# Side-chain swaps in an antibody Fv modelled against a DUF1659 protein

The target was a DUF1659 domain-containing protein from Lactobacillales.

Target sequence: MKNFESAKLELTYLNVETDKETRITLNGLIENPDTDKVNALALALSDLIEDAFTGAEAVERYTVA

Starting Fv, with heavy and light chains each numbered sequentially: VH: QVQLQQPGSELVRPGASVKLSCKASGYDFSTSAMHWVKQRPGQGLEWIGNIFSGAEYTNYNEKFKRKATLTVDTSSNTAYMELSSLTSEDSAVYFCTVPNKGYWGQGTSVTVSS VL: DVVMTQTPLSLPVSLGDQASISCRSSQSFDDDDKYYYLHWYLQKPGQSPKLLIYKVSNRASGVPDRFSGSGSGTDFTLKISRVEAEDLGVYFCSQDDALSTTFGGGTKLEIK

Backbone model:
């Protein structure tokens, strides 16, 4: 039986002038994060770091016994 | 014009809770993070935590994890901070802020008094 | 946890003097796993902090060019080339890593 334990979100940003990538990790997310909420986070962080948002990955952890 | 509106003062009893409000206008509330900052009289600034308004995602200073709870109401563009189990150490001015943009409320003075 | 150390705690000046305020971070801004920004604020008595300098060296809107910021790694400096009466107050630095903020202890700029 699979029991949800935790989720984190990894957001990737690219500085188009330098080709430098930045990855930001957000911990403590609920299971199956809402895409609209992910986009809201990405936009809020994009404004801070002034790089282009290029992708998001959700990583979910479960216990199986 | 950007405004962060906070009530001027709150008088509360020890052991009680208080919920402070911060009404935002003039910028995109749902794609920003609201931060909360404590300042005791004659003291420096302490970061309490933030909330990413659109996602309702929170981060807390470890010192305040059991003291403060951050929430938002996106329909009214209002951020809230609830402070629990109040003591005299909680008497301070509390600011809401978007610090990297320079947006600061005027602060709410909380006085914990028997 | 990041610690921001400001020096001096108090800086007495005469009007027209140059002033220099230092901020040291316990963690380097060159850390590729972290994204850190340093900002400077002025707080006058009874007022909210006001942003002066963001991202080390950029003046906020309406801030006079007598204010300048510099630094890298762990050491950062705010300079005022010619102090005016309106510059008196408490200066704070802050370090922002996208998800959190840490403030320095403050430097009081006051008349000799």
């Amino acid at each position: 039986m699979k029991n949800f334990e935790s989720a984190k979100l990894e957001l990737t940003y690219l500085n188009v002038e330098t080709d430098k990538e930045t990855r930001i990790t957000l911990n403590g997310l609920i299971e199956n994060p809402d895409t609209d909420k992910v986009n809201a986070l990405a936009l809020a962080l994009s404004d801070l770091i002034e790089d282009a948002f290029t992708g998001a990955e959700a990583v979910e952890r479960y216990t199986v016994a | 014009q950007v405004q962060l509106q906070q009530p001027g003062s709150e008088l509360v009893r020890p052991g009680a809770s208080v919920k402070l409000s911060c009404k935002a206008s003039g910028y995109d509330f749902s794609t920003s993070a609201m931060h909360w900052v404590k300042q005791r009289p004659g003291q420096g600034l302490e970061w309490i935590g933030n909330i990413f308004s659109g996602a309702e995602y929170t981060n807390y200073n470890e010192k305040f994890k059991r003291k403060a709870t951050l929430t938002v109401d996106t329909s009214s563009n209002t951020a809230y901070m609830e402070l629990s189990s109040l003591t005299s150490e909680d008497s301070a001015v509390y600011f809401c802020t978007v610090p990297n943009k320079g947006y600061w409320g005027q602060g709410t003075s909380v006085t914990v008094s028997s | 946890d990041v610690v921001m150390t400001q020096t001096p705690l108090s800086l007495p000046v005469s009007l027209g003097d140059q002033a220099s305020i230092s901020c040291r971070s316990s963690q380097s801004f060159d850390d590729d796993d972290k994204y850190y920004y340093l900002h400077w604020y002025l707080q006058k008595p009874g007022q909210s902090p006001k942003l002066l300098i963001y991202k080390v060296s950029n003046r906020a809107s309406g801030v006079p060019d007598r204010f300048s910021g510099s630094g890298s790694g762990t050491d950062f400096t705010l300079k005022i080339s010619r102090v005016e009466a309106e510059d008196l107050g408490v200066y704070f630095c802050s370090q922002d890593d996208a998800l959190s903020t840490t403030f320095g202890g403050g430097t009081k700029l006051e008349i000799k």

All structures and outcomes reported here were computed from a structural model and remain unverified by experiment.

## Contacts along the target helix

The first mutant carried heavy T31→F, in CDR-H1, where threonine had rested against L43 of the target helix. Computed binding went up, and the mutant became the running best. Phenylalanine kept L43 and also reached target A40, while light D96 gained contact with target L48. The larger ring probably covered more of the nonpolar helix surface.

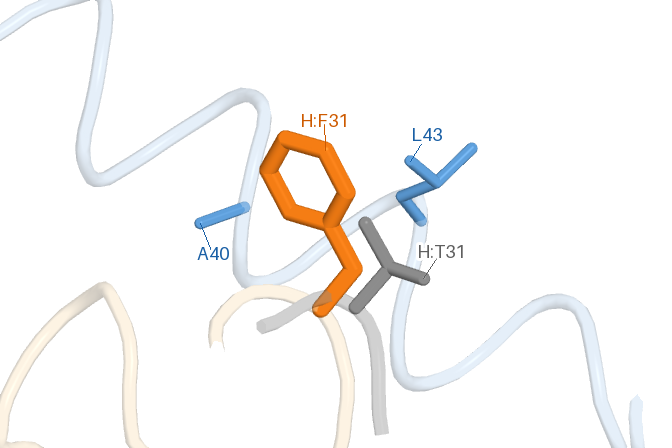
Heavy T31→F beside target A40 and L43, with the old side chain in gray, the new one in orange and target residues in blue. Each close-up shows one of several predicted models, with close polar atoms joined by dashes; a bond that most other predictions lack is treated as absent in the text.

The next mutant combined heavy S30→T + light Y37→F + light A98→L + light T101→S. Heavy S30 had grazed target A40, light Y37 had lain against target L48, light A98 had just reached target L45 and L48, and light T101 had no steady contact. The mutant scored above the running best, and all four swaps were carried forward. Light L98 packed against target I24, L45 and L48, and light F37 added target I49, while the other two positions stayed peripheral. Light Y35 traded packing on target T22 for a hydrogen bond to it, and light D96 lost its contact. Fuller hydrophobic packing was a plausible cause, although no swap could be credited alone.

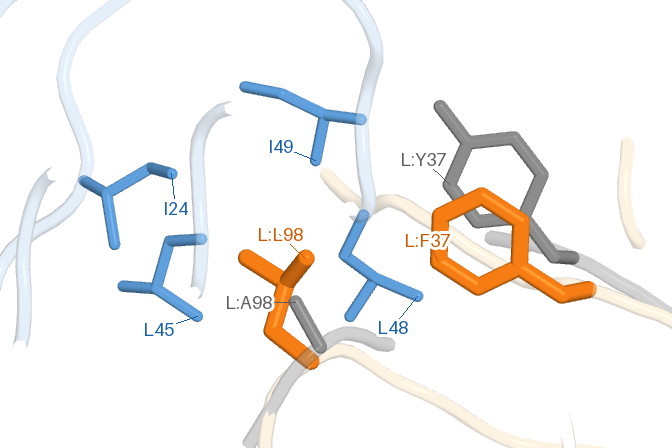
Light A98→L and light Y37→F with target I24, L45, L48 and I49.

## Where the target strands meet the helix

Light Y35→L replaced a CDR-L1 tyrosine that hydrogen-bonded to target T22 and packed against I24 and I49. Predicted affinity was lower, so tyrosine stayed. Leucine only brushed target T22 and I24, and light K55 lost its hydrogen bond to the backbone of target L48. The branched side chain may have fitted this edge poorly, but the lost contacts did not establish a cause.

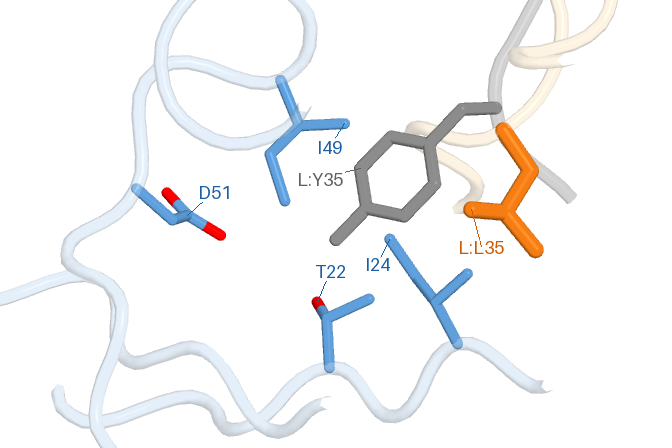
Light Y35→L near target T22, I24, I49 and D51.

Heavy F31→T + heavy G54→D + light F37→Y + light L98→Y reversed two earlier swaps and added two new ones. Heavy F31 had covered target A40 and L43, and heavy G54 had skimmed K37 and A40. Light F37 and L98 had shared target L48 and its hydrophobic neighbours. By the model, this mutant was far less likely to bind, and it was dropped. Heavy T31 and light Y37 made only faint contact, heavy D54 pressed on target A40, and light Y98 added target I49. Thinner packing at the reverted positions, or a charge against a nonpolar surface, could have contributed.

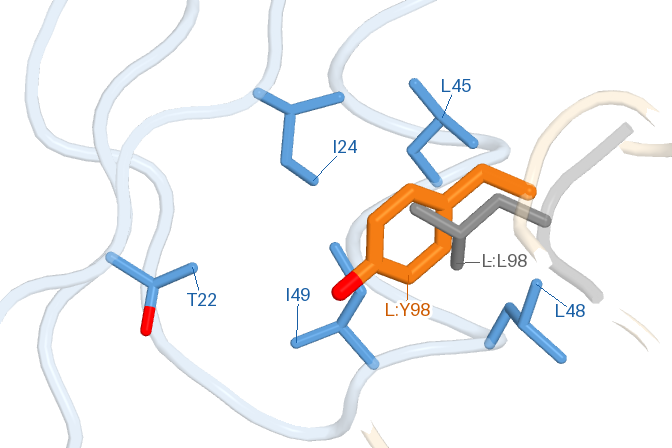
Light L98→Y among target T22, I24, L45, L48 and I49.

Light L99→W enlarged a CDR-L3 residue that had touched target L26. The swap was predicted to strengthen binding and joined the running best. Tryptophan spanned target I24 and L26 on the strand and L45 on the helix, although heavy Y57 lost contact with target L41. The broad indole ring seemed suited to bridging these two nonpolar surfaces.

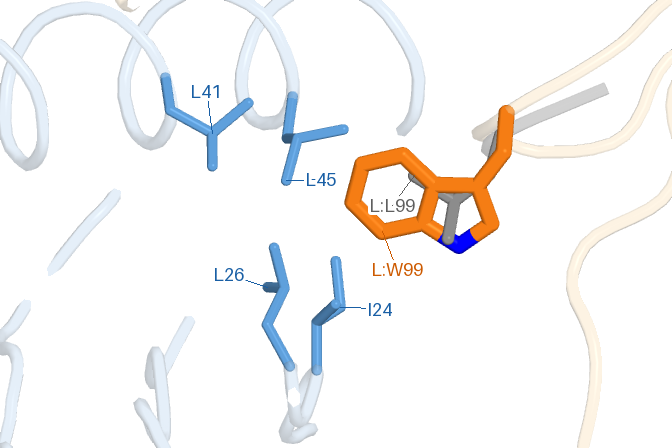
Light L99→W with target I24, L26, L41 and L45.

## Aromatic residues facing the helix

Heavy F52→V shortened a CDR-H2 side chain that had packed against target L41, A44 and L45. Computed binding fell sharply, and phenylalanine was retained. Valine no longer reached target L45. Heavy Y57 and light W99 both picked up target L41, but lost L26 and I24, respectively. This suggested that the ring filled a central space and helped hold its neighbours against the strand.

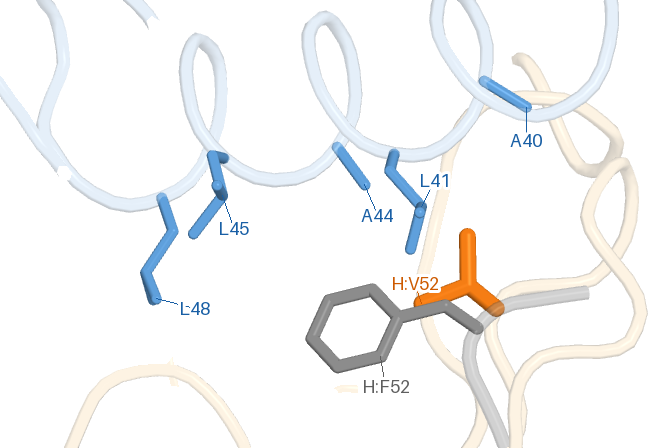
Heavy F52→V facing target A40, L41, A44, L45 and L48.

Heavy F52→Y added a hydroxyl to the same ring over target L41, A44 and L45. The mutant scored level with the running best and was not adopted. Tyrosine preserved those contacts and extended to target L48, consistent with the ring doing the useful work.

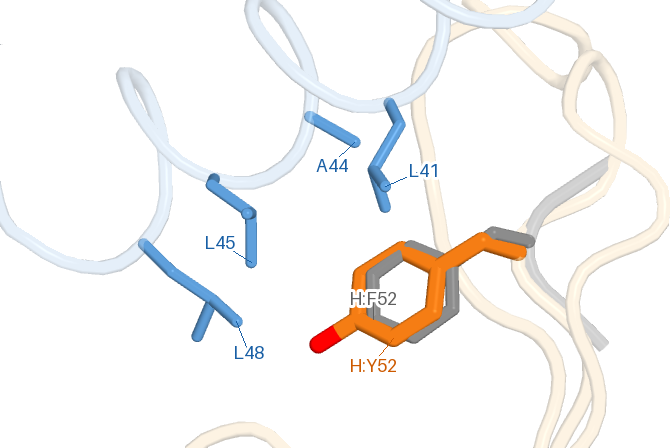
Heavy F52→Y facing target L41, A44, L45 and L48.

Light F37→W enlarged the ring lying on target L48 and I49. Predicted affinity was essentially unchanged, and phenylalanine stayed. Tryptophan touched the same residues, while light K55 lost its backbone hydrogen bond to target L48. The extra bulk apparently found no further surface to cover.

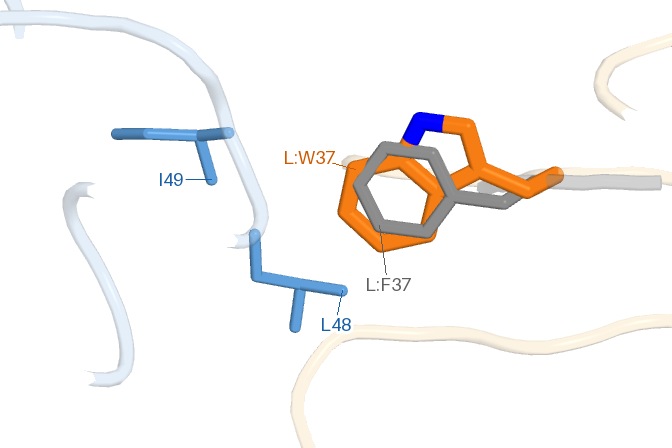
Light F37→W against target L48 and I49.

## The edges of the interface

Light Y35→H placed a smaller polar ring where tyrosine had contacted target T22, I24 and I49. Computed binding held steady, leaving the running best in place. Histidine kept only target I49, which suggested that the hydrogen bond to T22 was dispensable.

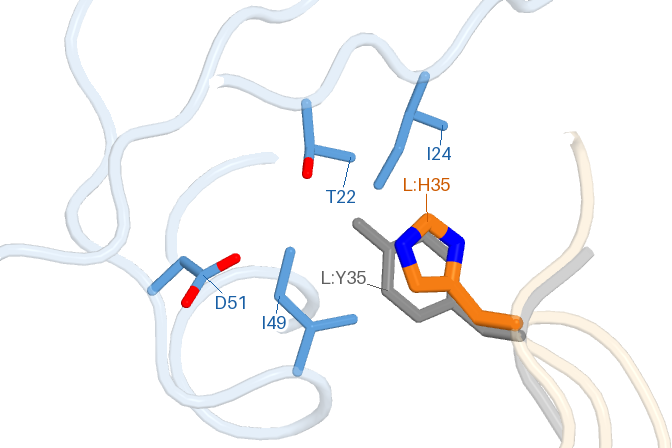
Light Y35→H near target T22, I24, I49 and D51.

Heavy G54→T introduced a side chain where CDR-H2 had passed lightly over target K37 and A40. The swap was predicted to weaken binding and was discarded. Threonine packed on target A40, but neighbouring heavy A55 lost target K37. Glycine may have allowed a close approach or a loop shape that a side chain disturbed.

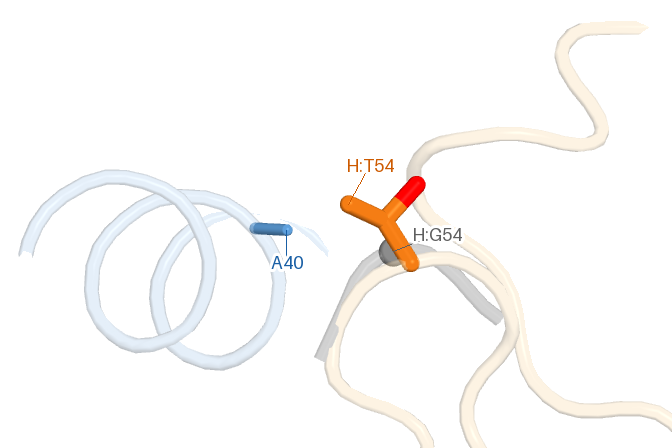
Heavy G54→T next to target A40.

Light Y35→W put a larger ring at the site of tyrosine's contacts with target T22, I24 and I49. The model rated it about as likely to bind as the running best, which was kept. Tryptophan packed on target T22 and I49 without the hydrogen bond, again pointing to a tolerant position.

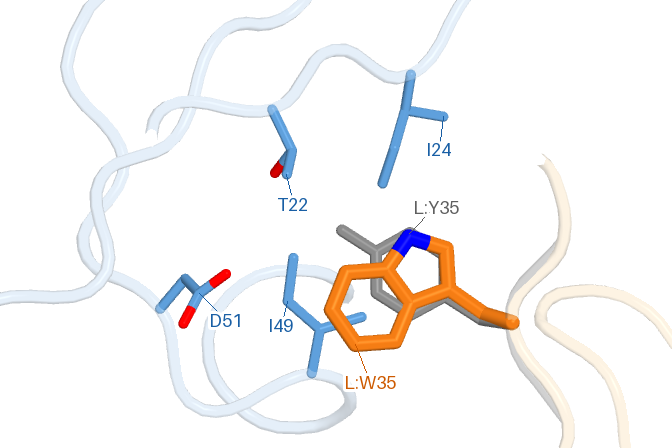
Light Y35→W near target T22, I24, I49 and D51.

## Sites spread across both chains

Heavy F31→M + heavy A55→L + light Y35→S + light L98→D altered both sides of the interface. Heavy F31 had touched target A40 and L43, and heavy A55 had touched K37 and L41. Light Y35 had contacted target T22, I24 and I49, and light L98 had contacted I24, L45 and L48. The mutant scored far below the running best and was set aside. Heavy M31 kept its contacts and heavy L55 added target V38, but light S35 disengaged and light D98 only skimmed its surroundings. The salt bridge from heavy E56 to target K37 and the backbone hydrogen bond from light K55 were also lost. A carboxylate in the hydrophobic patch was a likely liability, though it was not tested alone.

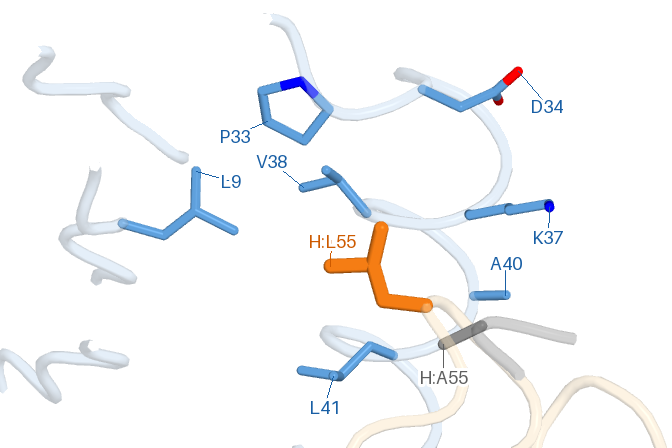
Heavy A55→L with target L9, P33, D34, K37, V38, A40 and L41.

Another mutant carried heavy F52→I + heavy G54→Y + heavy Y57→F + light F37→L. In that order, the old residues had covered target L41, A44 and L45, skimmed K37 and A40, touched L26, and lain on L48 and I49. Predicted affinity was much lower, and nothing was carried forward. The model could not place the Fv reliably, so contacts offered no explanation. Losing the ring at heavy 52 and the glycine at heavy 54 did, however, echo single swaps that had lowered computed binding.

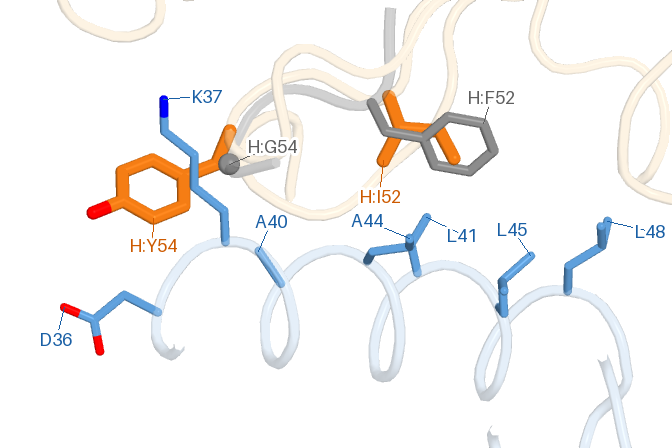
Heavy F52→I and heavy G54→Y with target D36, K37, A40, L41, A44, L45 and L48.

Heavy F31→W + heavy A55→L + heavy Y57→F + light Y35→F enlarged two side chains and removed two hydroxyls. The heavy residues had touched target A40 and L43, K37 and L41, and L26, respectively, while light Y35 had contacted target T22, I24 and I49. Computed binding dropped steeply, and the running best stood. No dependable binding geometry emerged, leaving the cause unresolved. Heavy A55→L and heavy Y57→F had each appeared in another low-scoring combination, but neither was isolated.

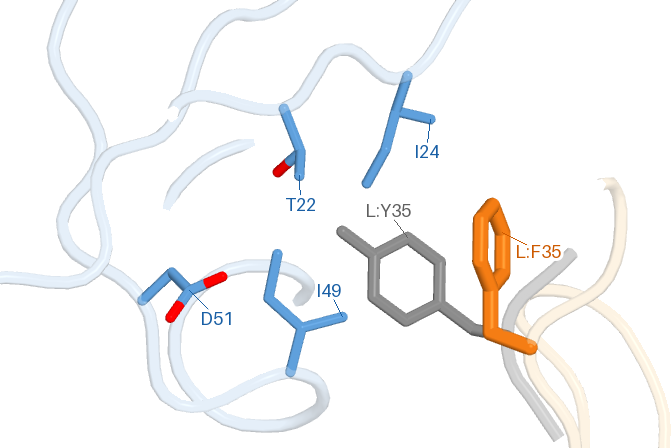
Light Y35→F, overlaid on the pose of the running best, with target T22, I24, I49 and D51.

Light Y35→T removed the ring that had contacted target T22, I24 and I49. Predicted affinity stayed about the same, and tyrosine was retained. Threonine made no persistent contact with the target. Tyrosine's contacts therefore appeared to contribute little, and their loss could not explain the earlier result with leucine.

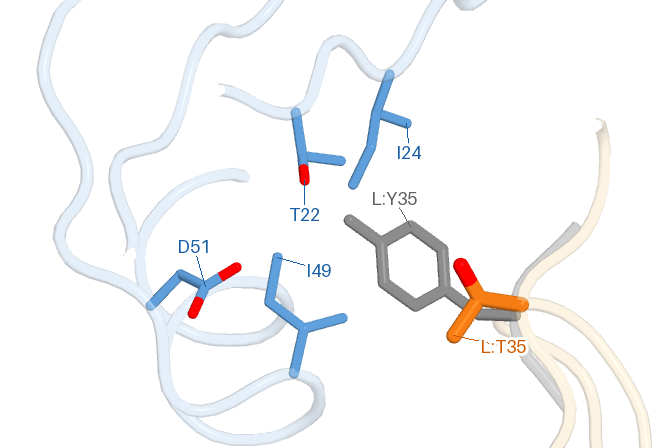
Light Y35→T near target T22, I24, I49 and D51.

## What the predictions favored

The best design overall carried heavy S30→T + heavy T31→F + light Y37→F + light A98→L + light L99→W + light T101→S. By the model, it was far more likely to bind than the starting Fv, and its interface was predicted with confidence.

Best design: VH: QVQLQQPGSELVRPGASVKLSCKASGYDFTFSAMHWVKQRPGQGLEWIGNIFSGAEYTNYNEKFKRKATLTVDTSSNTAYMELSSLTSEDSAVYFCTVPNKGYWGQGTSVTVSS VL: DVVMTQTPLSLPVSLGDQASISCRSSQSFDDDDKYYFLHWYLQKPGQSPKLLIYKVSNRASGVPDRFSGSGSGTDFTLKISRVEAEDLGVYFCSQDDLWSSTFGGGTKLEIK

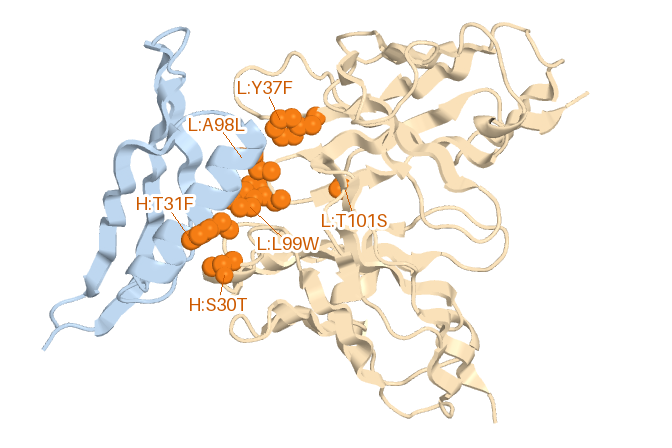
The whole complex, with the target in pale blue, the Fv in pale orange and side chains that differ from the start as orange spheres.

The predictions favored broad hydrophobic coverage of the target helix from A40 to I49 and of the adjoining strand residues I24 and L26. Single swaps supported phenylalanine at heavy 31, phenylalanine or tyrosine at heavy 52, and tryptophan at light 99. Leucine at light 98 and phenylalanine at light 37 completed the patch, although they were introduced only together; tryptophan served equally well at light 37.

Salt bridges bordered this patch, from heavy E56, heavy K101 and light K55 to target K37, D47 and E50, respectively, but none of these Fv residues was swapped. Light 35 tolerated tyrosine, histidine, tryptophan or threonine, though leucine scored lower. The model favored keeping glycine at heavy 54 and disfavored a small branched residue at heavy 52. On weaker evidence from combined swaps, it also argued against a charge at light 98 and extra bulk at heavy 55.